Designing a minibinder against a DinB family protein from Croceimicrobium

A lysine on a strand of the target stood out in the binding site, with its charge held by acidic binder side chains and a binder tyrosine lying against it. The target was a DinB family protein from Croceimicrobium, and the starting design was a 79-residue minibinder with two helices. All structures and binding outcomes described here were computed predictions, and none was measured in an assay.

Target sequence: MNRAEILDKLSAQHQDLMAYLSKLDDDQIHQQKEGKWSALQNMDHLLKSIQVVNPAVRKPGFLLRQAFGRPNREARSYEGLVQRYQERLQGAEAKAPKQYEAADSRQLNRQDVLKEYDQEVQRLLQYLGKVKEAKLDRTLLPHPLLGKLLMRELFYFMHYHTIHHWEAIKKSVA

Starting design: MRRRRREWRRLMELFQAIDDRYEALMKELERLWESGGRGSRRRRRRERELIRLAERAAAAMEAILEAMEALMSRARRHR

Here is the predicted structure of the unmutated complex.
């Protein structure tokens, strides 16, 4: 996928997710099954994840290359990245790491979490709308499960990571 | 200039030490996954620990990059 296609997929996904969440009442958004996160805890996790991504992708390309090196491979396809992530999730069997772990659901403010998440996604989309296509393939960023990713792959991950947690949200309210 | 160059070098040295640790953690995770990935409770605990350490290393690298970017911003303002 090129930059414009990635932008379109992330934008459409975000609109659909926010519409879905707007229909949940407070009991639904805080509902938890044993050993699982609530919908709002999943969203807090997504928020914390994108809060790390936004400043990272905005750093100058030469700084990222100086720090993480130059890529020596092409980006995986979207499907290839998703398959690699799914394999590592199954092998890991670990909950989200503590620095991205959501607080207790009732301690989270629904309006604050969702407003901040929307703001962070809009920031990401704004950057993606202006980033040079070459930067997506010439810069690396670290991921705790996938290793160092090309920036193109990181945007693929952001899209699938949202799908993964949205499925968990659907299960939490079912 | 000399002070900023020393600060930059210190930040790059710290960054590289953490990146070396991150790479070692990822290599150990890869070895663990290649050896079966579905082992005992002890193996699963080790896997979770390695992932947590890799995340801490990645977060530390991001913080150092933020400091380096701030140092660059100061240099631009003084030009």
């Amino acid at each position: 996928m090129n930059r414009a296609e990635i932008l379109d997929k992330l934008s459409a996904q975000h609109q659909d997710l926010m519409a879905y969440l707007s229909k949940l009442d407070d009991d639904q958004i805080h509902q938890q099954k044993e050993g699982k996160w609530s919908a709002l805890q999943n969203m807090d996790h997504l928020l914390k994840s994108i809060q790390v991504v936004n400043p990272a992708v905005r750093k100058p390309g030469f700084l990222l290359r100086q720090a993480f090196g130059r890529p020596n491979r092409e980006a995986r396809s979207y499907e290839g990245l998703v398959q690699r992530y799914q394999e590592r999730l199954q092998g890991a069997e670990a909950k989200a790491p503590k620095q991205y772990e959501a607080a207790d659901s009732r301690q989270l403010n629904r309006q604050d979490v969702l407003k901040e998440y929307d703001q962070e996604v809009q920031r990401l989309l704004q950057y993606l709308g202006k980033v040079k296509e070459a930067k997506l393939d010439r810069t690396l960023l670290p991921h705790p499960l996938l290793g160092k990713l090309l920036m193109r792959e990181l945007f693929y991950f952001m899209h699938y990571h949202t799908i993964h947690h949205w499925e968990a949200i659907k299960k939490s309210v079912a | 200039m000399r002070r900023r160059r020393r600060e930059w070098r210190r930040l790059m040295e710290l960054f590289q030490a953490i990146d070396d640790r991150y790479e070692a953690l990822m290599k150990e995770l890869e070895r663990l996954w290649e050896s079966g990935g579905r082992g005992s409770r002890r193996r699963r605990r080790r896997e979770r620990e390695l992932i947590r350490l890799a995340e801490r290393a990645a977060a530390a690298m991001e913080a150092i990059l933020e400091a380096m970017e701030a140092l660059m911003s100061r240099a631009r303002r003084h030009r």

Each design was made from the best one so far, called the incumbent, and compared with it. All edits were in the binder.

The first design carried M12Y/W33F, both in helix 1. Binder Met12 had rested against target Gln66, and binder Trp33 against target Arg88 and Leu145. The variant's predicted binding was weaker than that of the starting design, which remained the incumbent. It could not be placed reliably on the target, so its new contacts were unknown. A stiffer side chain at 12 or a smaller ring at 33 may have fitted less well, but the two effects could not be separated.

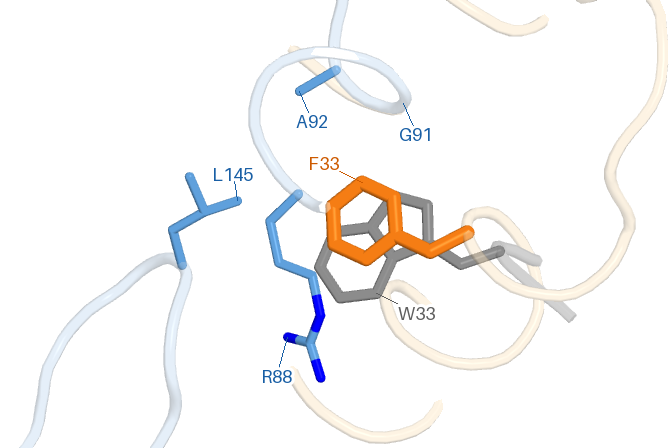
W33F is shown with the old side chain in gray, the new one in orange, and target Arg88, Gly91, Ala92 and Leu145 in blue. Throughout, dashed lines are the polar contacts of just the one model drawn; the text goes by what most predictions agree on, which may be fewer bonds.

E30W/M72V changed binder Glu30, which had formed a salt bridge with target Arg88, and binder Met72 in helix 2, which had touched target Phe62. This was predicted to be a poorer binder than the incumbent. No dependable binding arrangement emerged. Tryptophan carries no charge to pair with arginine, and valine has less reach than methionine, so either edit could have contributed.

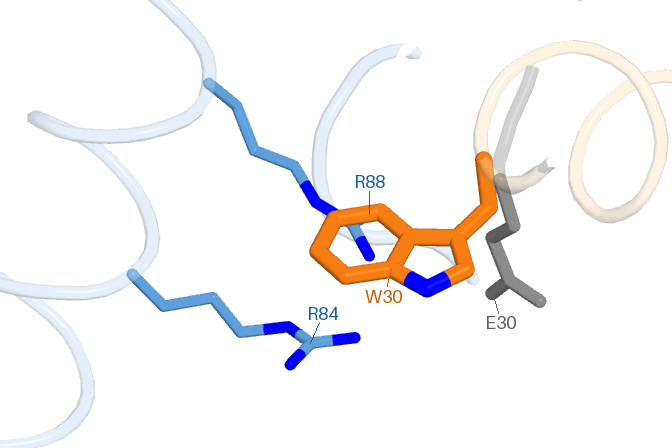
E30W is shown near target Arg84 and Arg88, with the variant laid onto the earlier design's pose.

D19P/E69D altered binder Asp19 and Glu69, which had formed salt bridges with target Lys148 and Lys59, respectively. Predicted binding went down, and the binder's position became uncertain. Proline removed a charge and may have disturbed helix 1, while aspartate kept its charge on a shorter side chain that may not have reached the lysine.

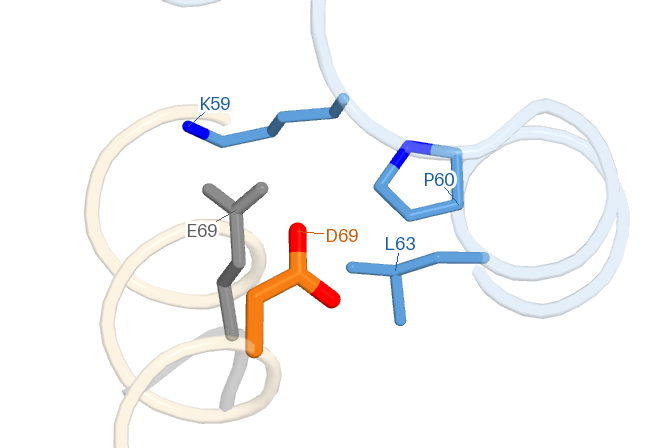
E69D is overlaid on the earlier pose beside target Lys59, Pro60 and Leu63.

R38Y changed a residue in the binder's loop, where Arg38 had only grazed target Gln90. The variant's modelled binding was on par with the incumbent's, and the edit was not kept. Tyr38 found no lasting partner on the target. Elsewhere, binder Ala54 came against target Pro144 and binder Glu69 against target Pro60, with no net benefit. The loop position probably lay too far toward the edge of the interface for this swap to matter.

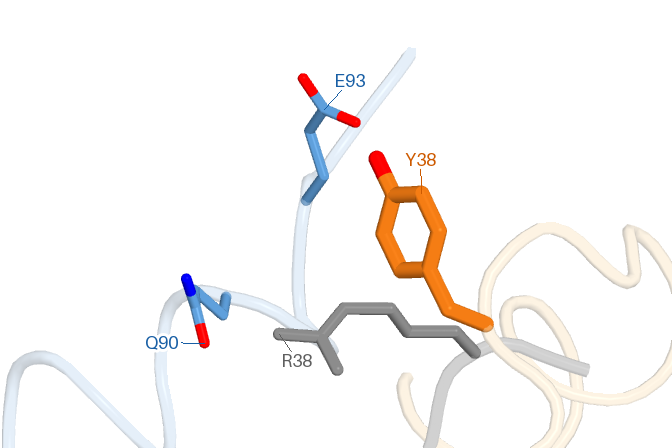
R38Y is shown with target Gln90 and Glu93.

D19Q changed only binder Asp19, the helix 1 partner of target Lys148. The prediction was for a poorer binder than the incumbent, with no well-defined position on the target. Glutamine suits a helix and can form hydrogen bonds, but it is neutral. The result therefore suggested that the negative charge facing the lysine mattered in itself.

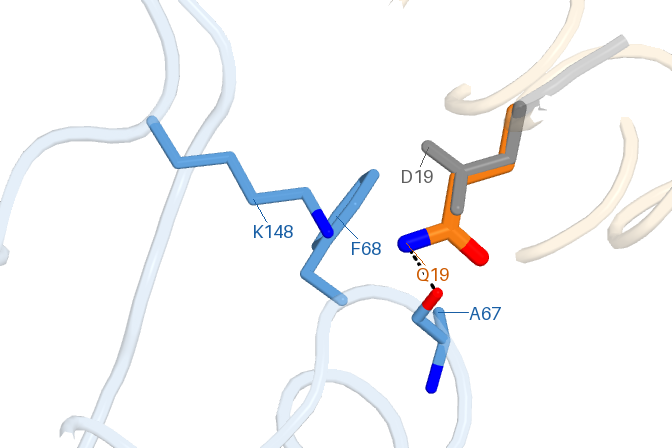
D19Q is shown with target Ala67, Phe68 and Lys148.

Y22E/L65P edited both helices. Binder Tyr22 had lain against target Pro142, Gly147 and Lys148 and hydrogen-bonded to the backbone of His143 and Gly147. Binder Leu65 had nestled among target Lys59, Leu63, Ala67 and Phe68. Computed binding fell sharply, and no trustworthy contacts could be read. Glutamate lacks the ring that covered this part of the target, and proline could both bend helix 2 and leave a hydrophobic patch bare. Either might account for the loss.

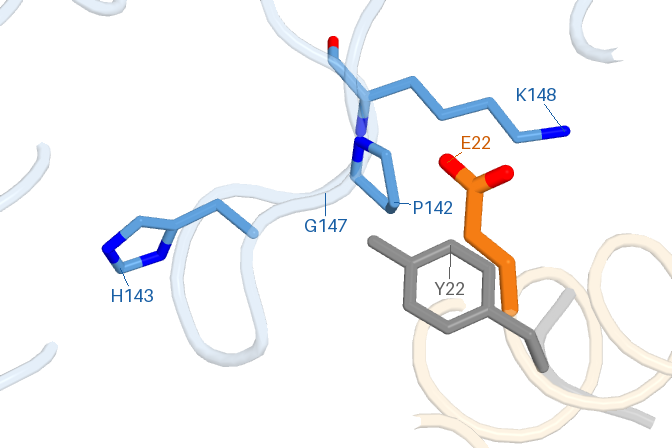
Y22E is overlaid on the earlier pose beside target Pro142, His143, Gly147 and Lys148.

M61Y replaced binder Met61 in helix 2, which had touched target Phe68 and Pro142. This variant's expected binding was weaker than the incumbent's. Its placement was unresolved, but a plausible reading was that flexible methionine fitted between those target rings in a way that a rigid, hydroxyl-bearing tyrosine could not.

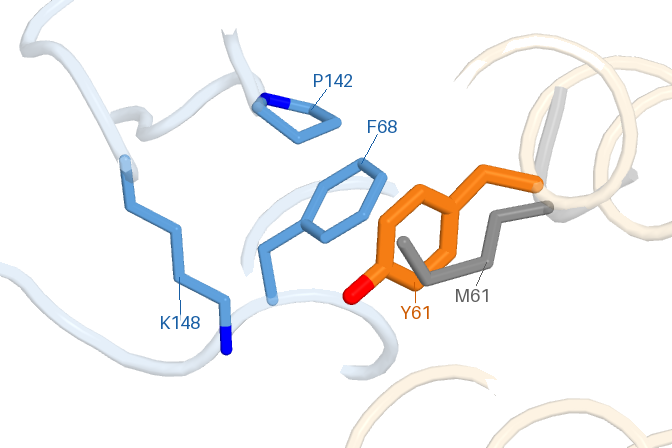
M61Y is shown with target Phe68, Pro142 and Lys148.

Y22R/M72L changed binder Tyr22, with its ring packing and backbone hydrogen bonds around target Gly147, and binder Met72, the neighbor of target Phe62. This was predicted to be a far poorer binder than the incumbent, and it had no reliable bound arrangement. Both designs lacking Tyr22 thus fared badly, whichever charge replaced it. That hinted at a need for the tyrosine, although each design carried a second edit.

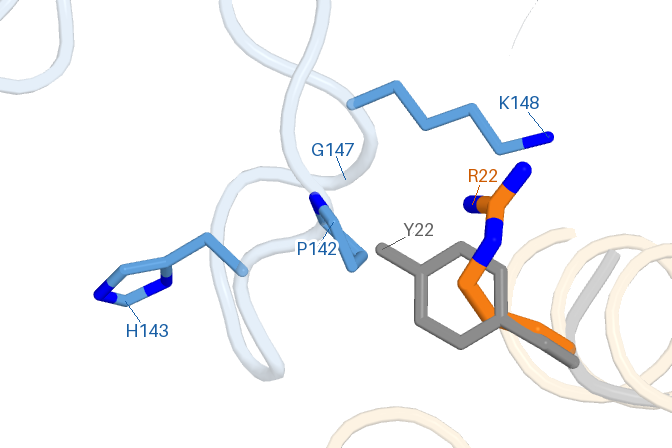
Y22R is shown on the earlier pose with target Pro142, His143, Gly147 and Lys148.

In M26P/E47Q, the first edit replaced binder Met26, which had brushed target Arg88 and the loop residues His143, Pro144, Leu145 and Gly147. The second replaced binder Glu47, which had touched target Ala92 and hydrogen-bonded to its backbone. Predicted binding dropped steeply, leaving the new contacts undetermined. A proline within helix 1 may have distorted the stretch carrying Tyr22, though a contribution from E47Q could not be excluded.

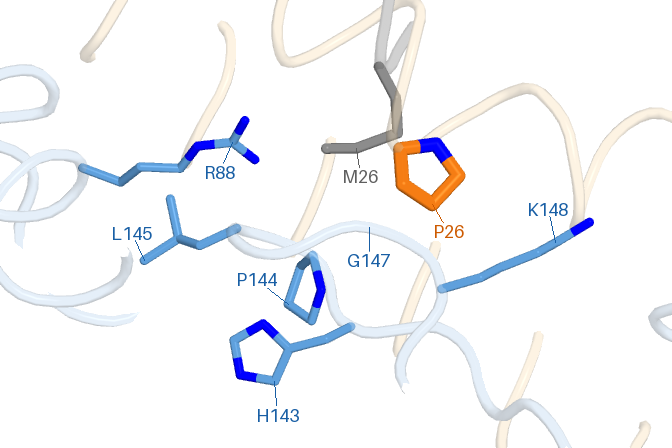
M26P is overlaid on the earlier pose near target Arg88, His143, Pro144, Leu145, Gly147 and Lys148.

E62F replaced binder Glu62 in helix 2, which had made only glancing contact with target Ala56 and Lys59. The variant's predicted binding was far stronger than the incumbent's, and it became the new incumbent. The new ring settled against target Ala56, Lys59, Phe68, Leu141 and Pro142. It probably filled a largely hydrophobic hollow between the target's helical and strand residues, for which a carboxylate was poorly suited. Binder Ala54 also gained contact with target Pro144, and binder Glu69 with target Leu63, while binder Arg44 lost its salt bridge to target Glu93.

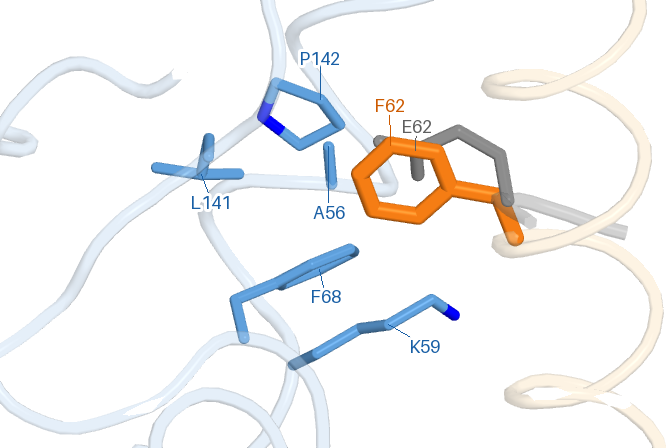
E62F is shown with target Ala56, Lys59, Phe68, Leu141 and Pro142.

M61R/E69A was made with E62F in place. Binder Met61 had still touched target Phe68 and Pro142, while binder Glu69 had lain along target Lys59 and Leu63 and paired with the lysine's charge. The result was expected to bind far more poorly than the incumbent, and it could not be positioned with confidence. Arginine, like tyrosine before it, may have been too large and polar for position 61, but alanine also removed a salt bridge, so neither edit could be singled out.

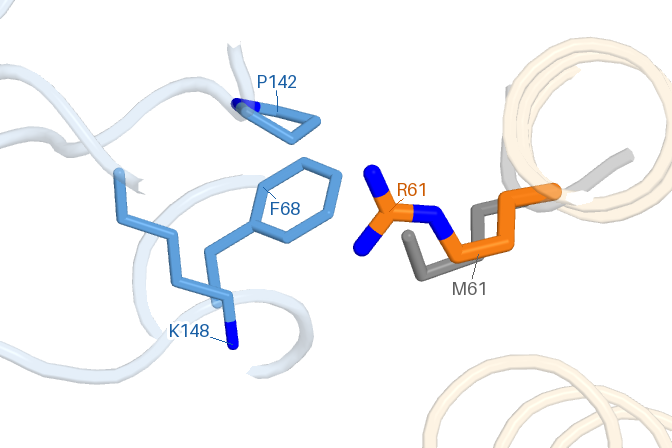
M61R is shown on the earlier pose with target Phe68, Pro142 and Lys148.

E69M changed binder Glu69 alone, at its contact with target Lys59 and Leu63. Modelled binding went down. Met69 lay against target Lys59, Pro60 and Leu63, and binder Glu66 also came against that lysine, but the salt bridge from position 69 was gone. The added packing apparently did not make up for the charge, consistent with the earlier designs that shortened or removed this glutamate.

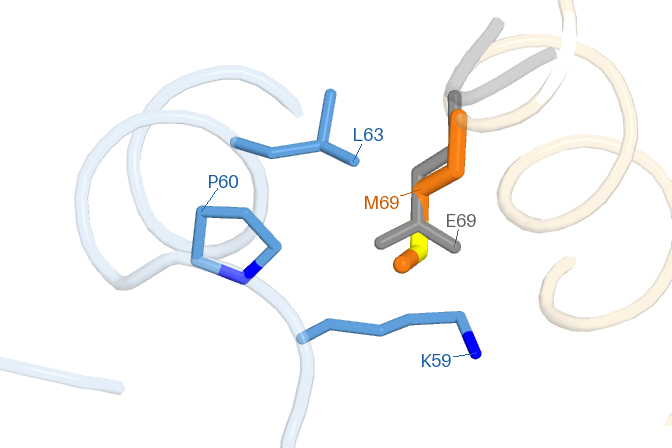
E69M is shown with target Lys59, Pro60 and Leu63.

I51P replaced binder Ile51 in helix 2, which had leaned on target Leu145. This variant's computed binding was stronger than the incumbent's, and the edit was carried forward with E62F. Pro51 touched the same leucine, so the contacts did not explain the gain. Proline usually strains a helix, but here a small change in backbone shape may have suited the target's loop.

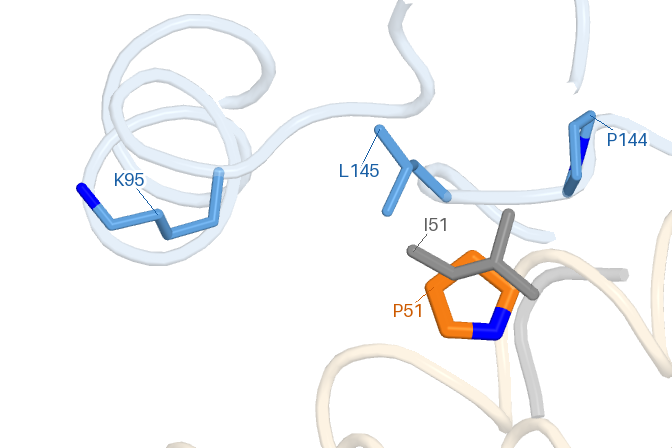
I51P is shown with target Lys95, Pro144 and Leu145.

E47I/E66N made two edits in helix 2. In the incumbent, binder Glu47 no longer had a persistent target contact, and binder Glu66 formed a salt bridge with target Lys59. Predicted binding went up, and this design became the incumbent. Ile47 rested on target Gly91 and Ala92, while Asn66 hydrogen-bonded to target Lys59. The gain may have come from nonpolar cover for those small residues, from a neutral partner for a lysine already paired with binder Glu69, or from both.

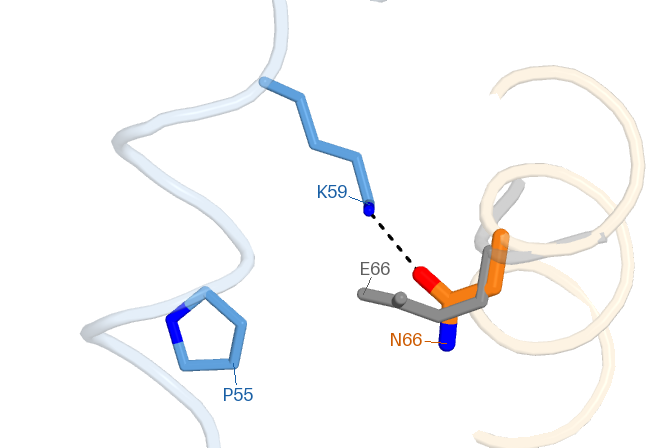
E66N is shown with target Pro55 and Lys59.

D19F replaced binder Asp19, which had kept its salt bridge with target Lys148. This was predicted to be a poorer binder than the incumbent and was not kept. Phe19 lay against target Phe68 and Lys148, and binder Glu30 gained a salt bridge with target Arg84. However, target Lys148 lost both its packing with binder Tyr22 and its salt bridge with binder Glu23, and binder Ala58 parted from target Pro142. As with proline and glutamine here, the missing charge was a likely cause, and the ring may also have displaced the lysine.

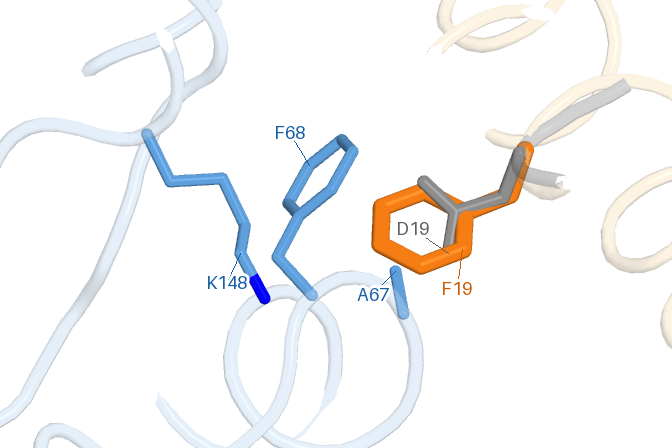
D19F is shown with target Ala67, Phe68 and Lys148.

The best design overall carried E47I/I51P/E62F/E66N. Its predicted binding was far better than that of the starting design, and its interface was modelled with confidence.

Final design: MRRRRREWRRLMELFQAIDDRYEALMKELERLWESGGRGSRRRRRRIRELPRLAERAAAAMFAILNAMEALMSRARRHR

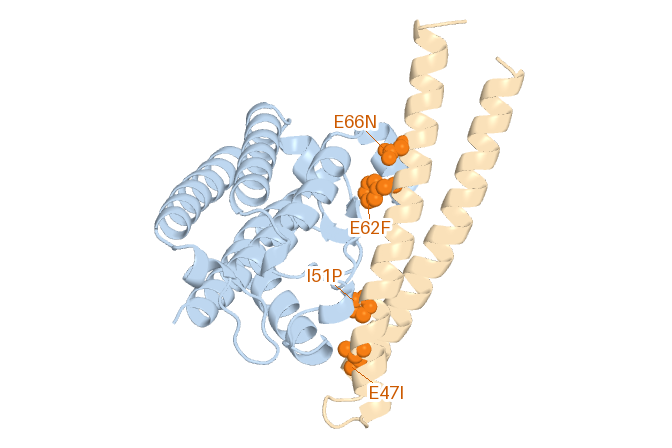
The whole final complex is shown with the target in pale blue, the binder in pale orange, and the side chains that differ from the start as orange spheres.

The predictions favored a binder that covered the hydrophobic surface around target Phe68 and Pro142. The clearest gain came from phenylalanine at binder position 62, beside a flexible methionine at 61 and a leucine at 65. Binder Tyr22 supplied ring packing and hydrogen bonds to the adjoining target loop, although the evidence for both Tyr22 and Leu65 came only from paired edits. Around this core, the predictions favored acids facing the target's lysines, with binder Asp19, accompanied by Glu23, at target Lys148 and binder Glu69 at target Lys59. They also favored binder Pro51 against target Leu145 and, as a pair, nonpolar Ile47 and neutral, polar Asn66.

The changes to avoid, by these predictions, were trading the salt bridges at binder positions 19 and 69 for hydrophobic contact, putting a bulky or charged side chain at 61, and probably replacing Tyr22 with a charged residue. Designs with proline at 19, 26 or 65 all lost predicted binding, each alongside another edit, so the benefit at 51 gave no reason to place proline elsewhere in the helices.